Interviewer: How does a small helical binder grip a surface that mixes greasy side chains, acidic groups and exposed loop backbone? That is the problem posed by this TlpA family protein disulfide reductase from the Bacteroidota/Chlorobiota group.

The target sequence is: MNRFYLLALAGLVLAGCQTDASPSADSPLVEVEDATELIDHVIEEGNEITVLNFWATWCGPCRIEFPDLKAFDEEMEGQGVEVRFVSVDDGEMMPQVREFLNEQGVTERSFVSPDNTMLAGQLHPMYGASLPVTFVVDAEGIVRGAHLGVITKDRLAEMVQGVRDGTLDITTQI

The starting 72-residue minibinder is: KKTRREKMEEFKEEYLEKHGEEARPMVEMAFKVYEGIPEAEEESEEFYQNMNEEEQKAFIDMMQEFRAFMRR

A model of the two together, with the target as the first chain:
């Protein structure tokens, strides 16, 4: 019922009623141009902690760690911690990115930056060229920690706790 | 209204006014990475590794201020 009157009243074809910029209809991929736009989305989502995992379809270690990241996200459901995946694949690889995310059961939006291979380096100067890399970002969009290489659920839990305790040191090499 | 490049230059002017000209190399390094200048990530990594701990924190803090400025 509400959907019918919303379409009739809001004139969904009108630019002003673009609440249907509906990630759920066209997701799971959202394109970002740079780290500024990526962090805008993190802040907009409003989670206490966002785990940003950078991966690519051609990255074997990234694909190997994916089930642990997915399991961690599920374990944190409703606890203010969300995992979001960021693919650094080229634009022609978007079908393969979607296919892999679907295979992994990722139903929430993921991010892509097909024209920006330096996206991770825009978050931290030490992590621009290597995959996988994982960042933990707080509700204000501040990167609090980073981990280079394959990550486990235990390490993720450790980093999340470190954000909450204020004990992570973003300058430290992981 | 303002172009991306004009906002970046505005950030640099404001940041250097607040922190002094000695901050210029790290702001310009971050700009190279942000603009996708070839090999900027390797250059940025080496630049960061040659900093002491206090300078490294300043660089990270500057990058976060830059992102916040660009969101406006």
């Amino acid at each position: 019922m509400n959907r019918f009157y919303l379409l009739a009243l809001a004139g969904l074809v009108l630019a002003g009623c673009q609440t249907d910029a509906s990630p759920s209809a066209d997701s799971p991929l959202v394109e970002v141009e740079d780290a500024t736009e990526l962090i805008d989305h993190v802040i907009e989502e409003g989670n206490e902690i966002t785990v940003l995992n950078f991966w690519a379809t051609w990255c074997g270690p990234c694909r190997i760690e994916f089930p642990d990241l997915k399991a961690f996200d599920e374990e944190m459901e409703g606890q203010g911690v969300e995992v979001r995946f960021v693919s650094v694949d080229d634009g022609e690889m978007m079908p393969q990115v979607r296919e892999f995310l679907n295979e992994q059961g990722v139903t929430e939006r993921s991010f892509v930056s097909p024209d920006n291979t330096m996206l991770a380096g825009q978050l931290h100067p030490m992590y621009g060229a290597s995959l996988p890399v994982t960042f933990v970002v707080d509700a204000e969009g501040i990167v609090r920690g980073a981990h280079l290489g394959v990550i486990t659920k235990d390490r993720l839990a450790e980093m999340v706790q470190g954000v909450r305790d204020g004990t992570l040191d973003i300058t430290t090499q992981i | 209204k303002k172009t991306r490049r004009e906002k970046m230059e505005e950030f640099k002017e404001e940041y250097l006014e607040k922190h002094g000209e000695e901050a210029r190399p790290m702001v310009e390094m971050a700009f190279k990475v942000y603009e996708g200048i070839p090999e900027a990530e390797e250059e940025s990594e080496e630049f960061y590794q040659n900093m002491n701990e206090e300078e490294q924190k300043a660089f990270i803090d500057m990058m976060q201020e830059f992102r916040a400025f660009m969101r406006r």

Designer: Nonpolar patches generally need close-fitting cover, and buried polar groups need partners. Every structure and binding outcome here is computed, and none is measured. Each mutant is compared with the incumbent, the best design so far.

Interviewer: What does p.Ser44Leu do in the binder's third helix?

Designer: Predicted binding is weaker. Leucine settles against target Pro125, which serine only grazes, but binder Glu41 loses target Gly128. The extra bulk may displace the helix.

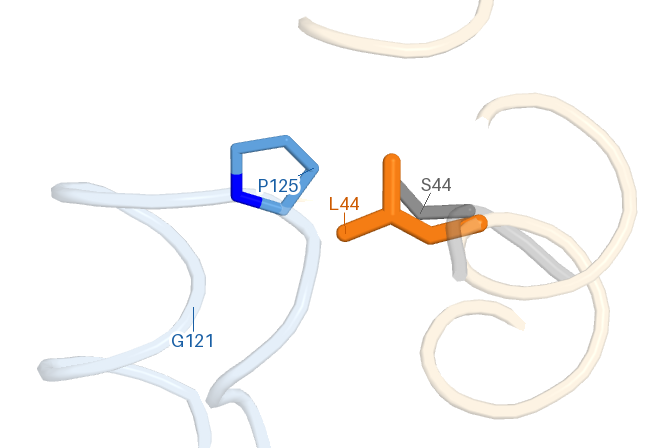
The p.Ser44Leu swap near target Gly121 and Pro125, with the old side chain gray, the new one orange and target residues blue. Dashes in these pictures mark polar contacts in a single prediction; the text counts only contacts that most of the models share.

Interviewer: And p.Tyr48Phe with p.Ile60Val, in the third and fourth helices?

Designer: The pair underperforms in silico. Phenylalanine still covers target His124, Pro125 and Met126 and adds Ile174, but lacks the hydroxyl that bonds to the target's Thr171 backbone. The smaller valine keeps target His124 and Ile170 and adds Thr171. Either swap could be responsible.

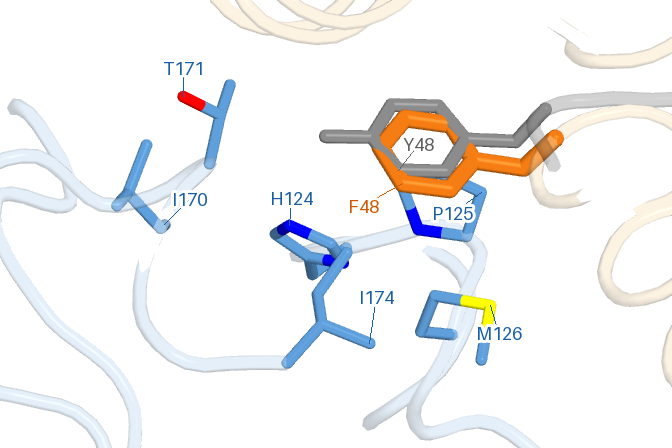
The p.Tyr48Phe swap beside target His124, Pro125, Met126, Thr171 and Ile174.

Interviewer: What about p.Glu53Leu, in the fourth helix?

Designer: It ranks about level, so the starting design stays. Leucine removes a negative charge near target Asp169 and only brushes Thr171 and Thr172. That repulsion apparently costs little.

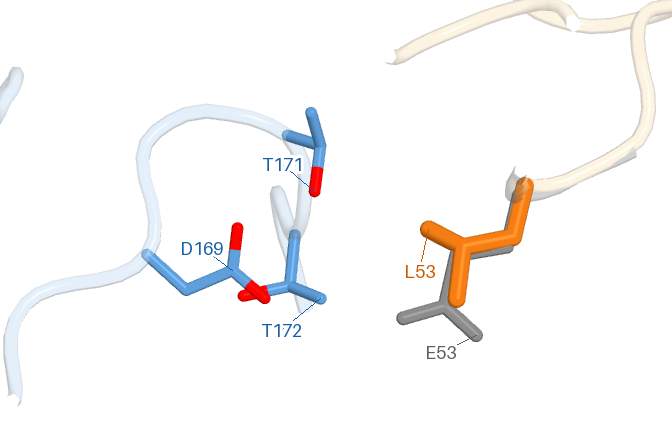
The p.Glu53Leu swap near target Asp169, Thr171 and Thr172.

Interviewer: How does p.Ile37Ser fare in the binder's loop?

Designer: Predicted affinity is essentially unchanged, and the swap is set aside. Both side chains merely skim target Met118, so isoleucine's bulk probably contributes little. Binder Arg67 also loses target Leu123, at no evident cost.

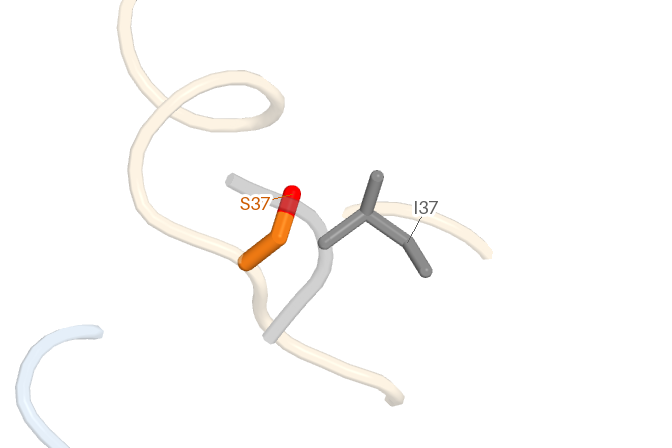
The p.Ile37Ser swap, with no target residue close enough to draw.

Interviewer: And p.Gln64Asn, in the fourth helix?

Designer: It ranks higher and becomes the incumbent. Both amides lie against target Ile142 and hydrogen-bond to the Val143 backbone. Binder Tyr34 gains contact with target Gln122, and binder Met63 with target His124, but so they do in the neutral p.Glu53Leu mutant. The contacts leave the gain unexplained, though a shorter amide may fit better.

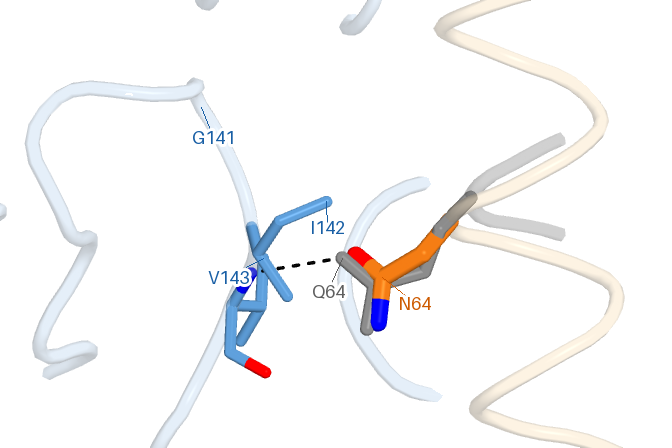
The p.Gln64Asn swap beside target Gly141, Ile142 and Val143.

Interviewer: What happens with p.Asn64Val?

Designer: The calculation strongly disfavors it and finds no reliable binding arrangement. Valine's side chain cannot make asparagine's hydrogen bond to target Val143, and its branching suits helices poorly. Either could explain the drop.

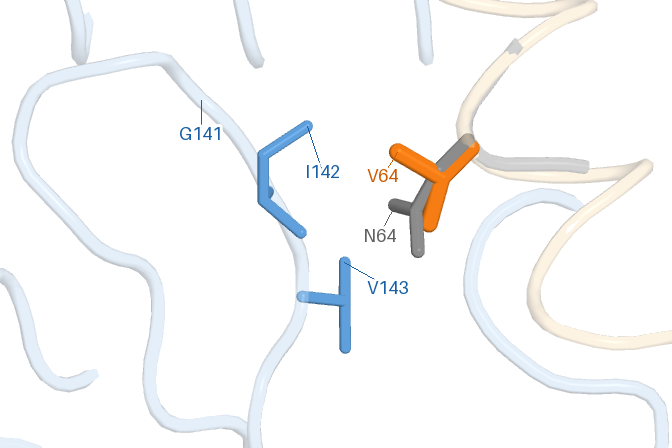
The p.Asn64Val swap laid onto the incumbent's pose, near target Ile142 and Val143.

Interviewer: And p.Met63Glu with p.Arg67Tyr, on the same helix?

Designer: This mutant ranks far lower, and its placement is too uncertain to read contacts from. In the incumbent, Met63 covers target Gln122 through Pro125, while Arg67 touches target Ala35 and Leu123 and bonds to the Gln122 backbone. Burying a charge or losing arginine's reach could each be costly.

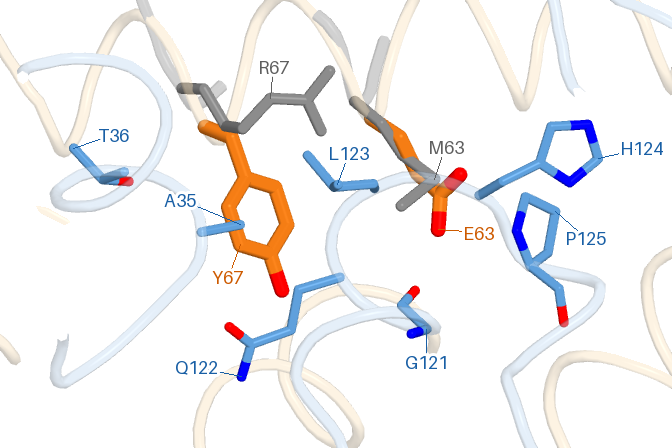
The p.Met63Glu and p.Arg67Tyr swaps laid onto the incumbent's pose, near target Ala35 and Gln122 through Pro125.

Interviewer: What does p.Arg67Ser do alone?

Designer: Predicted affinity falls sharply. Serine gives up arginine's contacts and backbone bond, leaving only a faint touch on target Thr36 and Ile39. Binder Val33 also loses its backbone bond to target Gln122. This position seems to need a long hydrogen-bond donor.

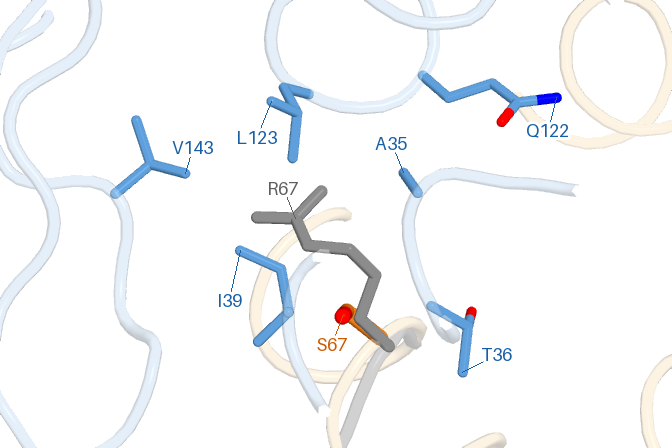
The p.Arg67Ser swap near target Ala35, Thr36, Ile39, Gln122 and Leu123.

Interviewer: And p.Met63Ile?

Designer: Predicted binding is much weaker. Of methionine's target partners, Gln122 through Pro125, isoleucine keeps only the proline. Binder Val33, Gln56 and Met70 lose contacts too. Being nonpolar is apparently insufficient, and methionine's flexible, unbranched shape probably matters.

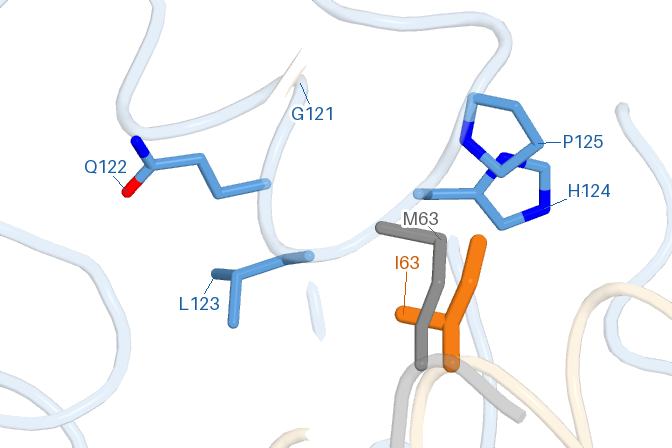
The p.Met63Ile swap beside target Gly121 through Pro125.

Interviewer: How about p.Ala30Thr with p.Glu45Lys, in the second and third helices?

Designer: Together they outperform the incumbent in silico and replace it. Neither residue at 30 holds a lasting target contact, and lysine rests on target Met126 as glutamate does. Binder Tyr34 gains target Ala35 and a bond to the Gln122 backbone, and binder Arg67 reaches target Ile39. Binder Val33 loses target Gly121 and its Gln122 bond. Positive charge may suit this acidic target, but neither swap is tested alone.

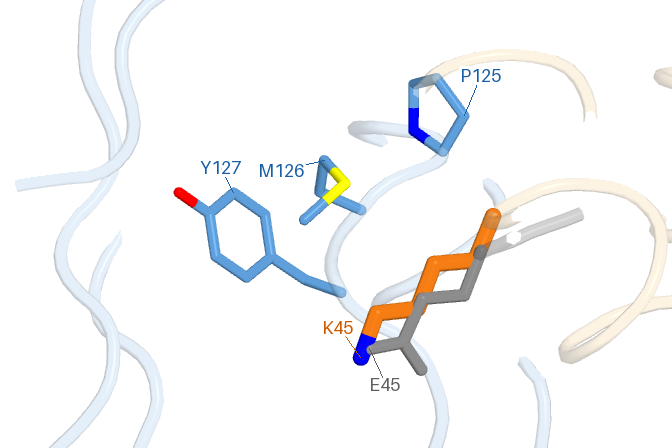
The p.Glu45Lys swap near target Pro125, Met126 and Tyr127.

Interviewer: What of p.Tyr48Met with p.Phe66Leu?

Designer: They rank much lower. Methionine keeps target His124 through Met126 but loses tyrosine's bond to the Thr171 backbone. Leucine, in the fourth helix, gives up a marginal touch on target Thr36, and binder Met63 loses target Leu123 and His124. Both mutants lacking Tyr48 suffer, which suggests it matters, though each carries another swap.

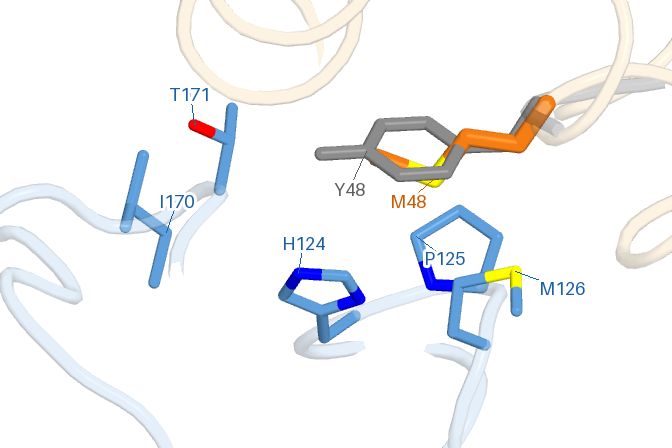
The p.Tyr48Met swap beside target His124, Pro125, Met126 and Thr171.

Interviewer: And p.Val33Ile, in the second helix?

Designer: Predicted affinity rises, making this the incumbent. Isoleucine keeps valine's target partners, Met118 and Gln122, and extends to Gly121 and Pro125, plausibly filling spare room. Binder Ser44 gains a bond to the target's Pro125 backbone and binder Arg4 a salt bridge to target Glu33, although binder Met63 loses target Leu123 and His124.

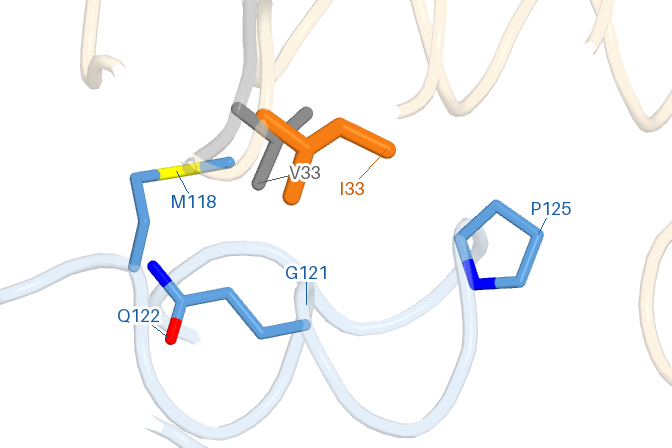
The p.Val33Ile swap beside target Met118, Gly121, Gln122 and Pro125.

Interviewer: What do p.Glu53Pro and p.Phe59Gly do in the fourth helix?

Designer: The pair is heavily disfavored by the calculation. Proline removes the charge near target Asp169 and just grazes Thr171. Glycine strips away the ring that covers target Pro125, and binder Ile33 loses that proline too. Since position 53 tolerates leucine, I suspect the missing ring, but either swap could disturb the helix.

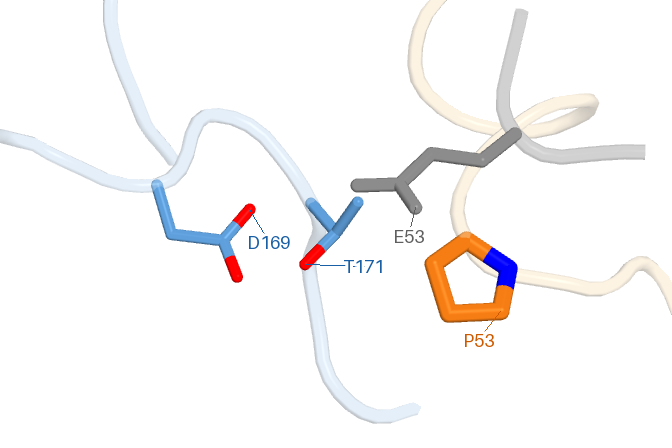
The p.Glu53Pro swap near target Asp169 and Thr171.

Interviewer: And p.Gln49Met with p.Glu53Asp?

Designer: The ranking hardly moves, so the incumbent stays. Methionine, in the third helix, meets target Met126 as glutamine does, while aspartate sits clear of target Asp169 and brushes Thr171. Binder Arg4 loses its bridge to target Glu33, which therefore looks dispensable.

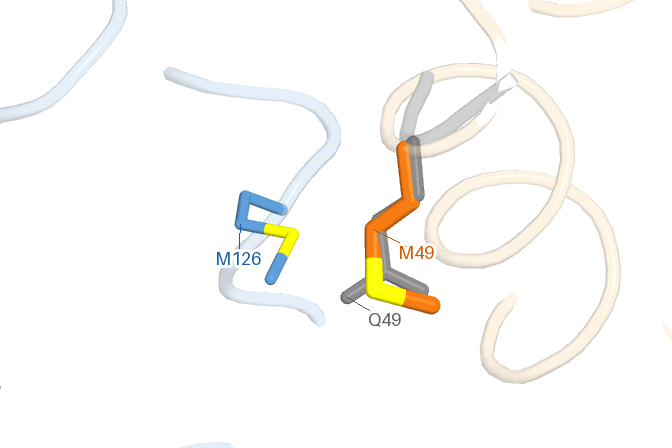
The p.Gln49Met swap beside target Met126.

Interviewer: What about p.Tyr34His with p.Ala40Arg, in the second and third helices?

Designer: This mutant underperforms badly in silico. Histidine keeps target Gln122 but loses tyrosine's hold on target Asp34, Ala35 and Thr36. Arginine finds no lasting partner where alanine skims target Met118. The smaller ring is a plausible cause, though the two effects cannot be separated.

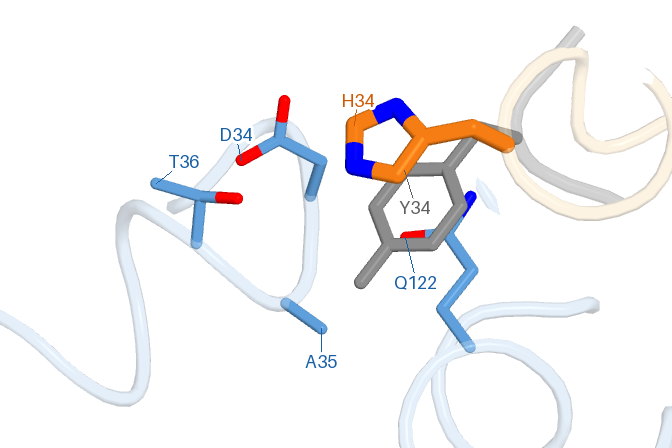
The p.Tyr34His swap near target Asp34, Ala35, Thr36 and Gln122.

Interviewer: Which design comes out best overall?

Designer: The one carrying p.Ala30Thr, p.Val33Ile, p.Glu45Lys and p.Gln64Asn. It ranks far higher than the start, with a confidently predicted interface.

Its sequence is: KKTRREKMEEFKEEYLEKHGEEARPMVEMTFKIYEGIPEAEEESKEFYQNMNEEEQKAFIDMMNEFRAFMRR

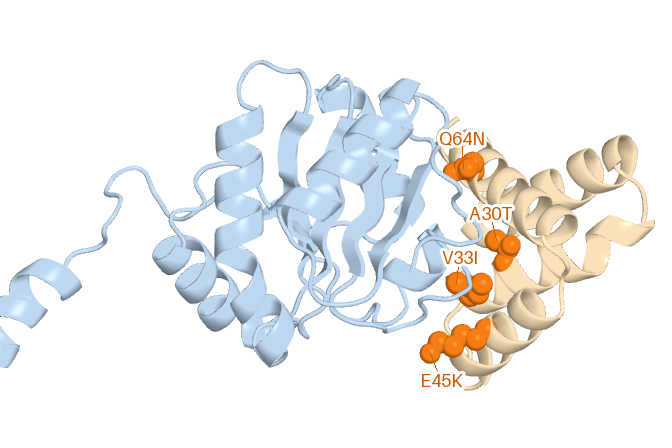
The final complex, with the target pale blue, the binder pale orange and side chains that differ from the start as orange spheres.

Interviewer: So what does this target want from a binder?

Designer: The predictions favor close nonpolar cover of target Met118 through Met126, especially around Pro125. On the binder, that means isoleucine at 33, flexible methionine at 63 and, judging only from paired swaps, tyrosines at 34 and 48 and phenylalanine at 59.

They also favor hydrogen bonds to exposed target backbone: a short amide at binder position 64 for Val143, a long arginine at 67 for Gln122, and a small serine at 44 for Pro125. Binder Arg4 and Arg71 pair with target Asp34 and Asp40, though neither arginine is varied.

Binder positions 37, 49 and 53 accept some change with little predicted effect. The calculation argues against leucine at 44, early-branching side chains at 63 or 64, shortening Arg67, and probably trimming the interface's aromatic rings.